# Substitutions in a minibinder against an HNH nuclease domain-containing protein

The starting design is a helical minibinder of 81 residues, modelled with its second helix lying against an HNH nuclease domain-containing protein from Azospirillum. All structures and binding effects described here are computed, and none has been measured.

Target sequence: MSRSKLARRRQRLAKFQDDCCFLCGKPLGIEDGGADAPSTHHFIPLSKGGPCNALTNQVVAHRHCNQMIGDRMPTRKEWRRYLKIMWARGFVDTESDAV

Starting binder sequence: MSKAKELKELIEDLSKIVKNKPKLTNDDVMKVIAFGVVFLGIPPKGNPKDYSREELKEILSELKKKYKSMSEEELEEALKD

Modelled complex:
């Protein structure tokens, strides 16, 4: 997938998070670069066996927050936030998120 | 559609997937884990690969019992941070 398609997809996903970082809860940056820029966060880290391409394993976080968290597994609070977001995204229908 | 009705349909769909699909994807498993953690209070094991098909069936069975007793307000409360 091209870089511009990935950026547009992140913007669509971020709407389901009220344009806030999944990890810290603060607003995502508007610009596409820098520490506050939106970045794809793999909810289950890839190094821990999280699926790479599944939209259900992708949320949006600050670039900085995503880098700082490393490969820590999600907490119970993060699972609650995750479920709320995935339910709003049409959890059962992942094809609609691919458009 | 009410949250209660949506939950019922989601759990029924996941139950069919866990029962019938020859190989479960990590997406399939993550959905079941998420519902189990949130609505049943199951501690997260973490990695979706750590869950057996039988464990997932048990989670779904308990979820079906749970949503039969939940009001719309209880469902909304469970989804709050």
């Amino acid at each position: 997938m091209s870089r511009s398609k990935l950026a547009r997809r992140r913007q669509r996903l971020a709407k389901f998070q009220d344009d806030c970082c999944f990890l810290c809860g603060k607003p995502l940056g508007i610009e596409d670069g820098g520490a506050d820029a939106p970045s794809t966060h793999h909810f289950i880290p890839l190094s821990k066996g999280g699926p790479c391409n599944a939209l259900t394993n992708q949320v949006v976080a600050h670039r900085h927050c995503n880098q700082m968290i490393g490969d820590r597994m999600p907490t119970r609070k993060e699972w609650r936030r995750y479920l709320k977001i995935m339910w709003a995204r049409g959890f059962v229908d992942t094809e609609s998120d691919a458009v | 559609m009410s949250k209660a009705k949506e939950l019922k349909e989601l759990i029924e769909d996941l139950s069919k997937i866990v029962k019938n699909k020859p190989k479960l994807t990590n997406d399939d498993v993550m959905k079941v884990i998420a519902f189990g953690v949130v609505f049943l209070g199951i501690p997260p094991k973490g990695n979706p690969k750590d869950y057996s098909r039988e464990e997932l069936k048990e989670i779904l069975s308990e979820l079906k019992k749970k949503y039969k007793s939940m009001s719309e307000e209880e469902l909304e409360e469970a989804l709050k941070d």

On binder helix 2, Ile33, Ala34, Phe35, Val37, Val38 and Phe39 cover a largely hydrophobic helical face built around target Trp79, Tyr82, Leu83 and Trp87. Binder Glu6, Leu7 and Leu10 of helix 1 and Leu79 of helix 4 also gather around target Trp87. The start of helix 2 and the loop following that helix reach the target's loops.

## 1. Asn26 to Tyr and Leu79 to Ile

Binder Asn26 rests on target Pro51, and binder Leu79 on target Leu83 and Trp87. Replacing them leaves predicted binding about the same, so the starting sequence remains the working design.

Tyr26 keeps target Pro51 and adds a hydrogen bond to target Asn57, while Ile79 retains only target Trp87. The substitutions may each be neutral, or their effects may cancel.

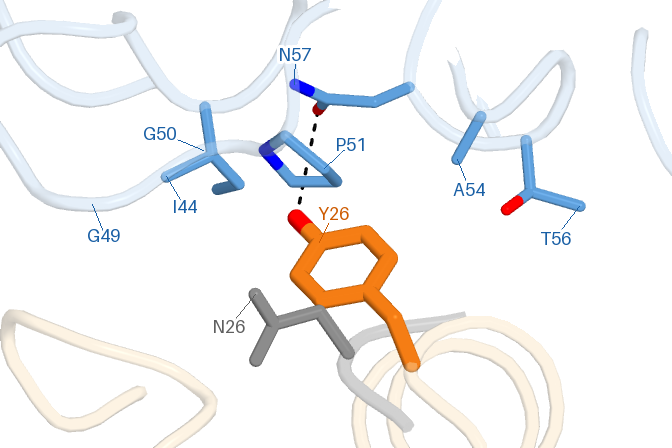
Asn26 to Tyr near target Pro51 and Asn57, with the old side chain in gray, the new one in orange and target residues in blue. The close-ups each come from a single predicted structure, whose polar contacts are dashed; the text counts only contacts that most of the models share.

## 2. Ala4 to Leu and Ser71 to Thr

Neither Ala4, in binder helix 1, nor Ser71, in a binder loop, has a persistent contact with the target. The mutant gives a predicted gain and becomes the working design.

Leu4 and Thr71 also stay clear of the target, so the contacts do not explain the result. An effect on the binder's own fold is possible.

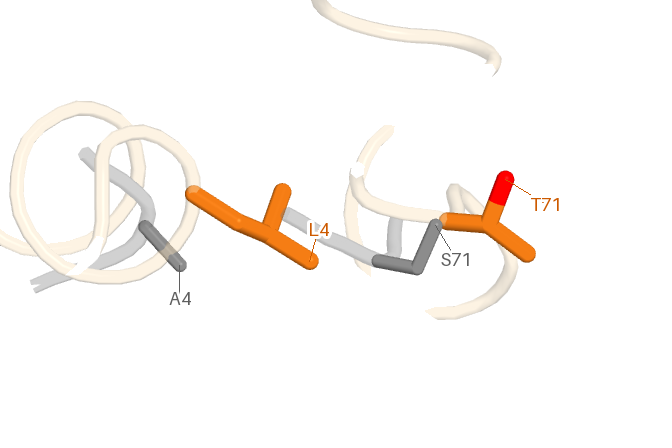
Ala4 to Leu and Ser71 to Thr, with no target residue near enough to be drawn.

## 3. Phe35 to Trp and Asp81 to Arg

Binder Phe35 sits against target Leu83, Trp87 and Phe91, and the binder's terminal Asp81 forms a salt bridge with target Arg81. The modelled interaction gets much weaker, and the mutant is set aside.

Trp35 keeps the same partners, but Arg81 of the binder loses the salt bridge, and binder Leu79 leaves target Leu83. Crowding by the larger ring and charge reversal beside a basic surface are both plausible causes.

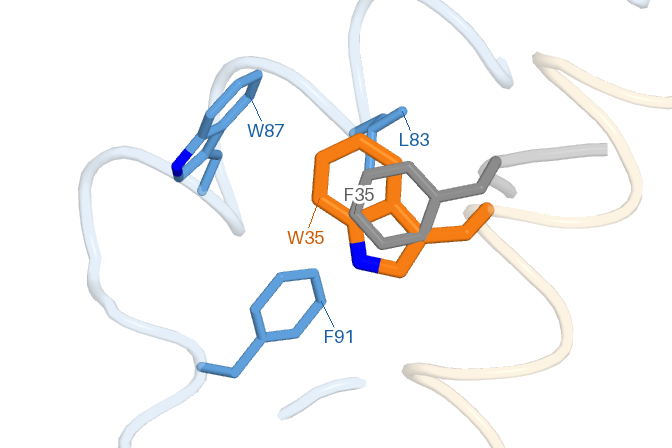
Phe35 to Trp among target Leu83, Trp87 and Phe91.

## 4. Ile33 to Thr and Gly46 to Ala

Binder Ile33 lies on target Trp79, while Gly46, in the binder loop, only grazes target Met73. Predicted binding is essentially unchanged, and the working design stays as it is.

Thr33 hardly reaches target Trp79, whereas the new methyl group of Ala46 meets target Met73. Hydrophobic contact gained in one place may offset that lost in the other.

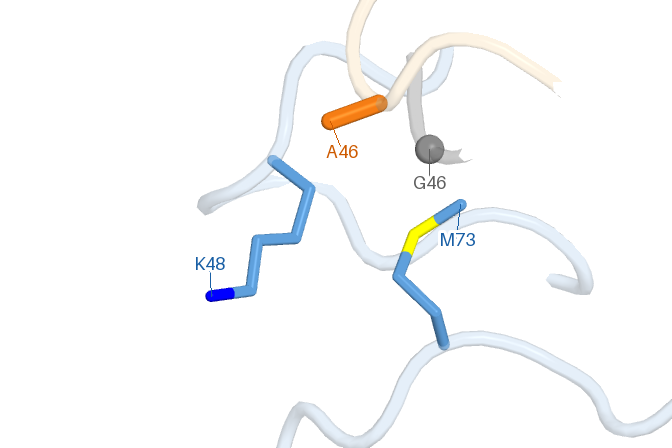
Gly46 to Ala beside target Lys48 and Met73.

## 5. Phe35 to Met and Val37 to Pro

Both positions lie in binder helix 2, where Phe35 contacts target Leu83, Trp87 and Phe91, and Val37 contacts target Trp79. The result is a large predicted loss, and neither substitution is kept.

Met35 merely brushes target Leu83, and binder Lys3 and Leu10 lose target Trp87. Pro37 still touches target Trp79, but proline cannot donate a backbone hydrogen bond. A distorted helix may therefore add to the cost of removing the aromatic ring.

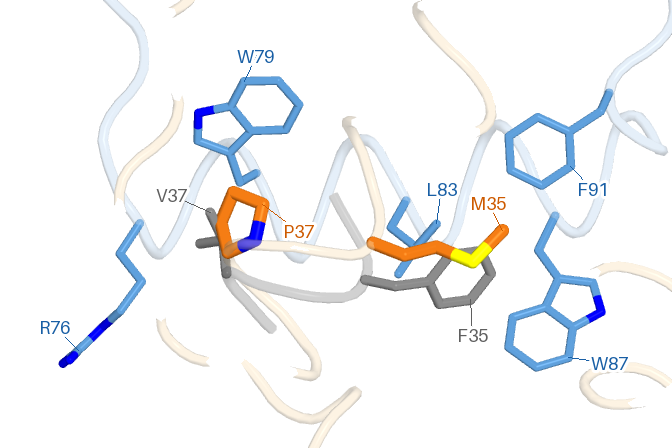
Phe35 to Met and Val37 to Pro with target Trp79, Leu83, Trp87 and Phe91.

## 6. Met30 to His and Phe35 to Val

Binder Met30 nestles against target Phe43, Ile44 and Tyr82, and binder Phe35 against target Leu83, Trp87 and Phe91. By the model, this mutant is less likely to bind, and it is dropped.

His30 retains only target Ile44, and Val35 makes no lasting contact. Binder Lys3 and Leu10 again lose target Trp87. A more polar residue at 30 and a shorter one at 35 probably leave hydrophobic surface poorly covered.

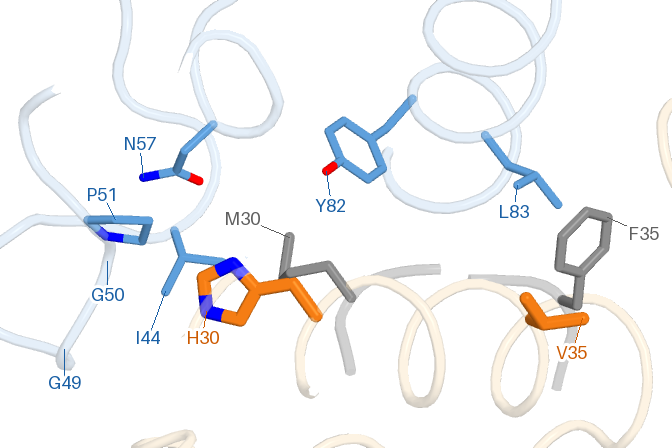
Met30 to His and Phe35 to Val near target Ile44, Pro51, Tyr82 and Leu83.

## 7. Glu6 to Leu and Gly41 to Gln

Binder Glu6 both touches and hydrogen-bonds to target Trp87, and the backbone of binder Gly41 bonds to target Arg76. The mutant is predicted to bind worse and is not carried forward.

Leu6 stays against target Trp87 without the hydrogen bond. Gln41 keeps the backbone bond and adds a side-chain bond to target Arg76. That addition may fail to repay the bond lost at position 6, or the loop may need glycine's flexibility.

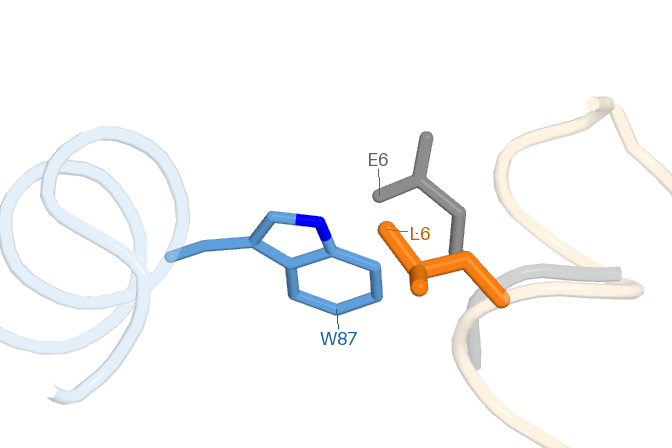
Glu6 to Leu beside target Trp87.

## 8. Val38 to Asp and Leu79 to Asn

Binder Val38 contacts target Arg80 and Leu83, and binder Leu79 contacts target Leu83 and Trp87. A large predicted loss follows, leaving the working design unchanged.

Asp38 keeps its neighbours and forms a salt bridge with target Arg80. Asn79 has only a backbone hydrogen bond to target Lys84. These polar interactions probably cannot make up for placing a charge against target Leu83 and removing a leucine from the hydrophobic face.

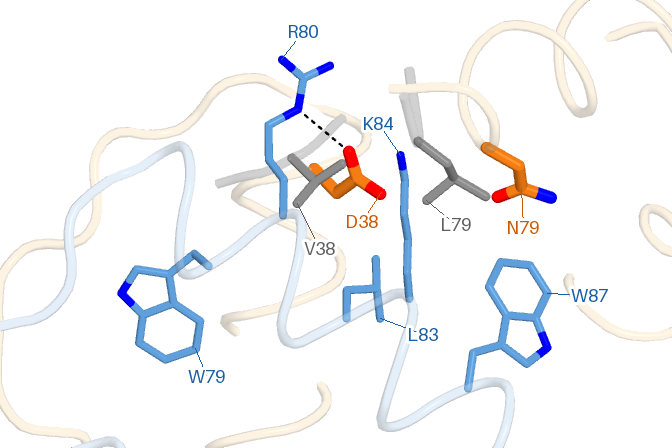
Val38 to Asp and Leu79 to Asn with target Arg80, Leu83, Lys84 and Trp87.

## 9. Leu10 to Lys, Asn26 to Asp and Gly46 to Ala

Binder Leu10 touches target Trp87, binder Asn26 touches target Pro51, and binder Gly46 skims target Met73. The modelled interaction gets stronger, and all three substitutions enter the working design.

Lys10 spans target Trp87 and Phe91, Asp26 stays on target Pro51, and Ala46 meets target Lys48 and Met73. Binder Asp27 gains hydrogen bonds to the backbone of target Leu55 and Thr56. Broader contact at the rim may explain the gain. Ala46 brought no net benefit alongside Thr33, and no single substitution can be credited here.

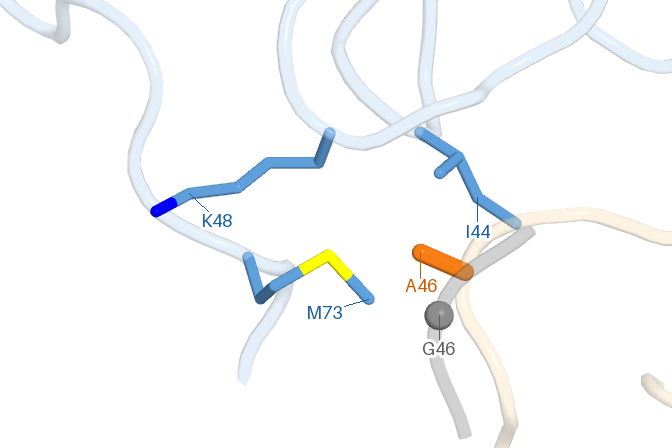
Gly46 to Ala near target Ile44, Lys48 and Met73, with the old binder laid onto the new pose.

## 10. Lys31 to Asn and Leu79 to Lys

Binder Lys31 lies along target Thr56 and Phe91 and forms a salt bridge with target Asp93. Binder Leu79 now touches target Leu83, Lys84 and Trp87. The mutant is predicted to bind far worse and is discarded.

Asn31 retains only target Phe91, and Lys79 has no stable partner on the target. Losing the salt bridge and losing the leucine's hydrophobic contacts could both contribute.

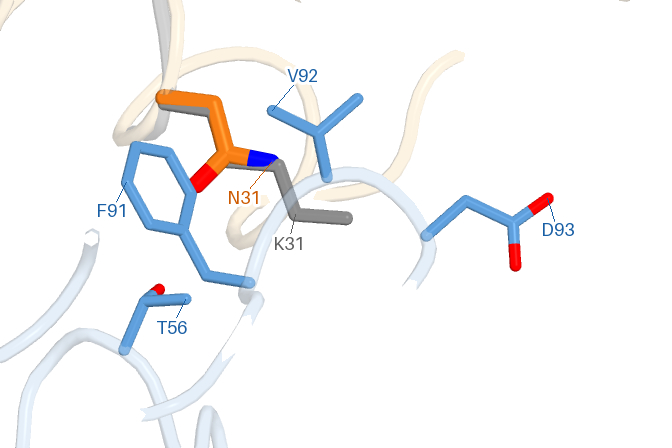
Lys31 to Asn beside target Thr56, Phe91 and Asp93.

## 11. Leu7 to Ile and Ala34 to Ser

Binder Leu7 leans on target Trp87, and binder Ala34 fits against target Trp79 and Tyr82. The pair produces a predicted loss and is not kept.

Ile7 and Ser34 keep those partners, so their contacts offer little explanation. A hydroxyl may be poorly accommodated between aromatic rings, and both new residues favor helices less than those they replace.

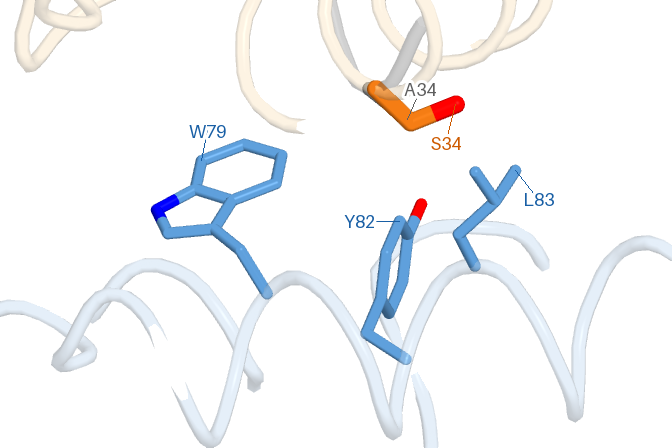
Ala34 to Ser against target Trp79, Tyr82 and Leu83.

## 12. Ala46 to Val and Leu79 to Lys

Binder Ala46 contacts target Lys48 and Met73, while binder Leu79 contacts target Leu83, Lys84 and Trp87. The model makes this mutant much less likely to bind, and the working design stands.

Val46 loses target Met73, and Lys79 again disengages. Each mutant with Asn or Lys at binder position 79 shows a large predicted loss, whereas the one with Ile does not. This suggests a need for a hydrophobic residue, although the position never changes alone.

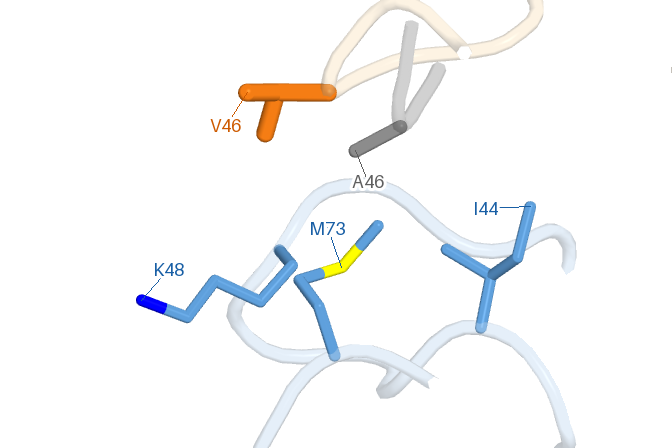
Ala46 to Val near target Ile44, Lys48 and Met73.

## 13. Ile33 to Tyr and Phe35 to Leu

Binder Ile33 rests on target Trp79, and binder Phe35 bridges target Leu83, Trp87 and Phe91. With both replaced, the modelled interaction gets weaker, so neither change is adopted.

Tyr33 remains on target Trp79, but Leu35 reaches only target Leu83. Losing the aromatic partners is a likely cause, though the tyrosine may carry its own cost.

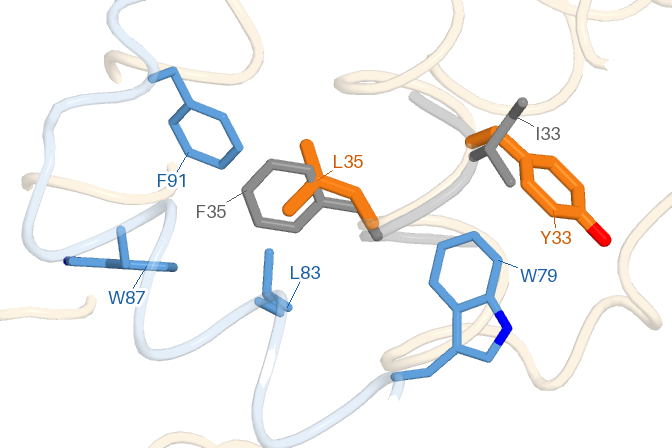
Phe35 to Leu and Ile33 to Tyr with target Trp79, Leu83, Trp87 and Phe91.

## 14. Ile33 to Tyr and Asn47 to Tyr

Binder Ile33, on target Trp79, is now replaced together with binder Asn47, a loop residue touching target Gly49. This mutant is predicted to bind worse and is set aside.

Each tyrosine keeps the old partner, but binder Ala46 loses target Lys48 and Met73. A bulky neighbour may shift the loop. Tyr33, shared with the previous mutant, could also be responsible.

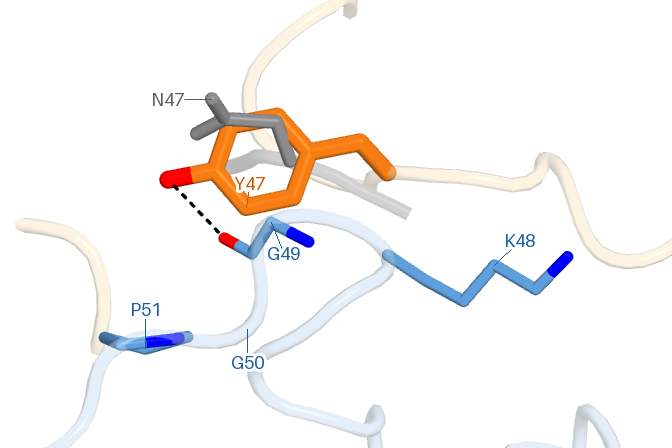
Asn47 to Tyr beside target Lys48, Gly49, Gly50 and Pro51.

## 15. Pro48 to Val and Leu75 to Ser

In the working design, binder loop residue Pro48 meets target Pro51, and Leu75 of binder helix 4 meets target Trp87. The outcome is a predicted loss, and both original residues stay.

Val48 contacts target Ile44 instead, Ser75 falls out of contact, and binder Ala46 loses its target partners. A looser loop and reduced cover of target Trp87 are plausible reasons.

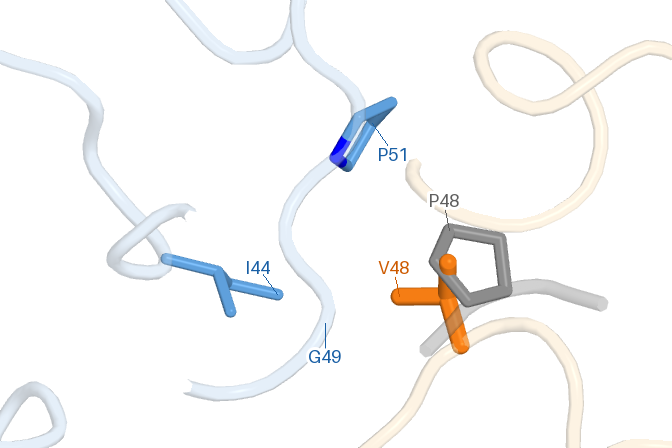
Pro48 to Val near target Ile44, Gly49 and Pro51.

## 16. Lys10 to Ile and Ala78 to Tyr

Binder Lys10 lies across target Trp87 and Phe91, while Ala78 of binder helix 4 just reaches target Arg80. The model shows no appreciable change in binding, and the working design is retained.

Ile10 keeps only target Trp87, and Tyr78 remains marginal despite its size. Binder Leu79 gains a backbone hydrogen bond to target Lys84. Both substituted positions appear fairly tolerant.

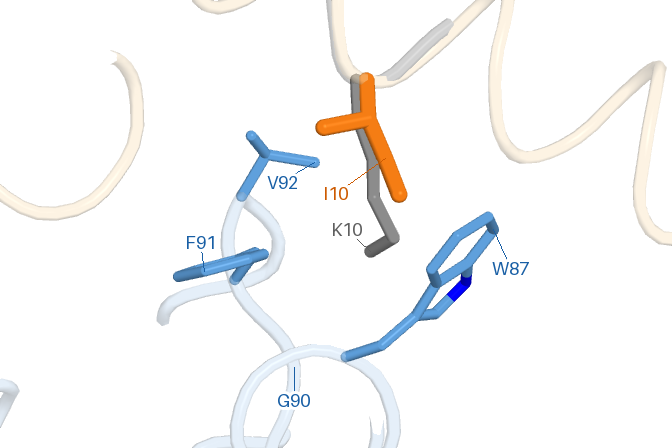
Lys10 to Ile beside target Trp87 and Phe91.

## 17. Asp27 to Pro and Ala78 to Lys

Binder Asp27 touches target Ala54 and hydrogen-bonds to target Leu55 and Thr56, but sits close to the like charge of target Asp93. Binder Ala78 grazes target Arg80. The mutant is predicted to bind better and becomes the working design.

Pro27 rests on target Ala54 and Thr56, shedding both the hydrogen bonds and the unfavorable charge pairing. Lys78 makes only glancing contact. Relief of repulsion is a likely contributor, and proline is generally better accommodated at the start of a helix than further along it.

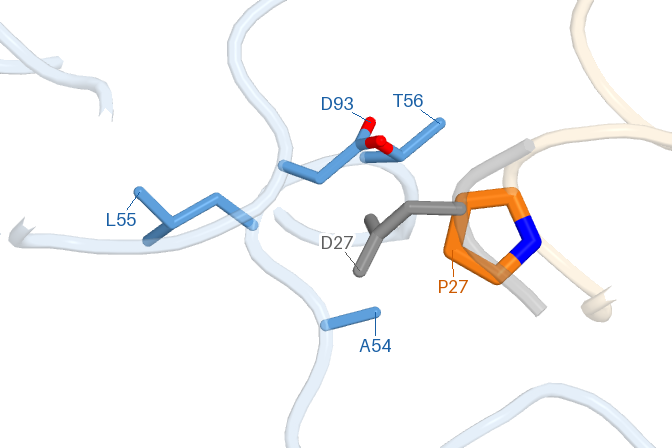
Asp27 to Pro with target Ala54, Leu55, Thr56 and Asp93.

## 18. Pro27 to Asp, Phe35 to Ile and Asn47 to Lys

Binder Pro27 sits on target Ala54 and Thr56, and binder Phe35 on target Leu83, Trp87 and Phe91. Binder Asn47 lightly touches target Lys48 and Gly49. The modelled interaction gets weaker, and the mutant is dropped.

Asp27 regains hydrogen bonds to target Thr56 but again approaches target Asp93. Ile35 only brushes target Leu83 and Phe91, while Lys47 settles on target Gly49. Renewed repulsion and the missing ring probably matter, though their shares cannot be separated.

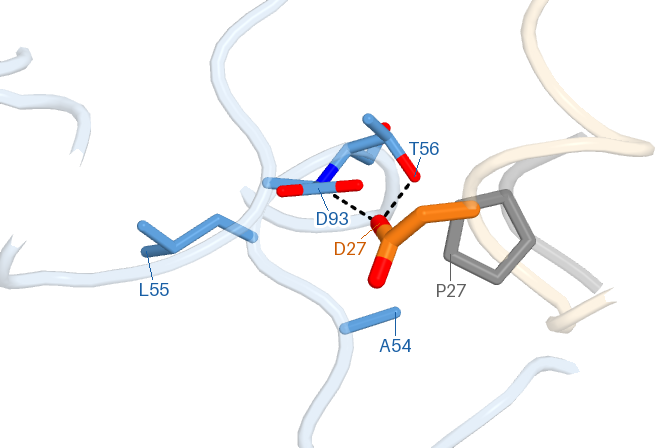
Pro27 to Asp with target Ala54, Leu55, Thr56 and Asp93.

## The final design and what the target favors

Mutant 17 is the best design overall, with a confidently modelled interface and a large predicted gain over the start. It carries Ala4 to Leu, Leu10 to Lys, Asn26 to Asp, Asp27 to Pro, Gly46 to Ala, Ser71 to Thr and Ala78 to Lys.

Final binder sequence: MSKLKELKEKIEDLSKIVKNKPKLTDPDVMKVIAFGVVFLGIPPKANPKDYSREELKEILSELKKKYKSMTEEELEEKLKD

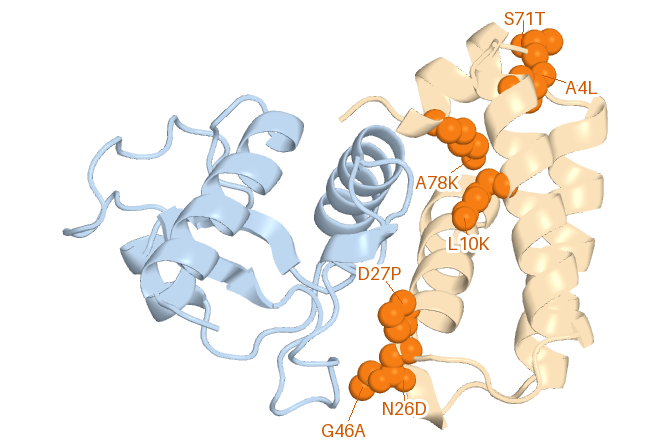
The whole final complex, with the target in pale blue, the binder in pale orange and side chains that differ from the start as orange spheres.

The predictions favor a binder that keeps hydrophobic cover over target Trp79, Tyr82, Leu83, Trp87 and Phe91. Because substitutions always come in groups, preferences at single positions are inferences. The best supported are Phe at binder position 35, where every mutant with a replacement shows a predicted loss, and an aliphatic residue such as Leu at binder position 79. The models also favor retaining binder Met30, a small Ala34, and nonpolar Val37 and Val38.

Around this core, the predictions favor binder Glu6 hydrogen-bonded to target Trp87, binder Lys31 paired with target Asp93, and Pro over an acidic residue at binder position 27. Binder positions 10, 26 and 78 accept varied chemistry. The changes to avoid, by the model, are polar or charged residues at binder positions 38 and 79, proline well inside helix 2, Tyr at 33, and added bulk at loop positions 46 and 47. A new hydrogen bond or salt bridge is not expected to repay the loss of hydrophobic packing at the centre of this interface.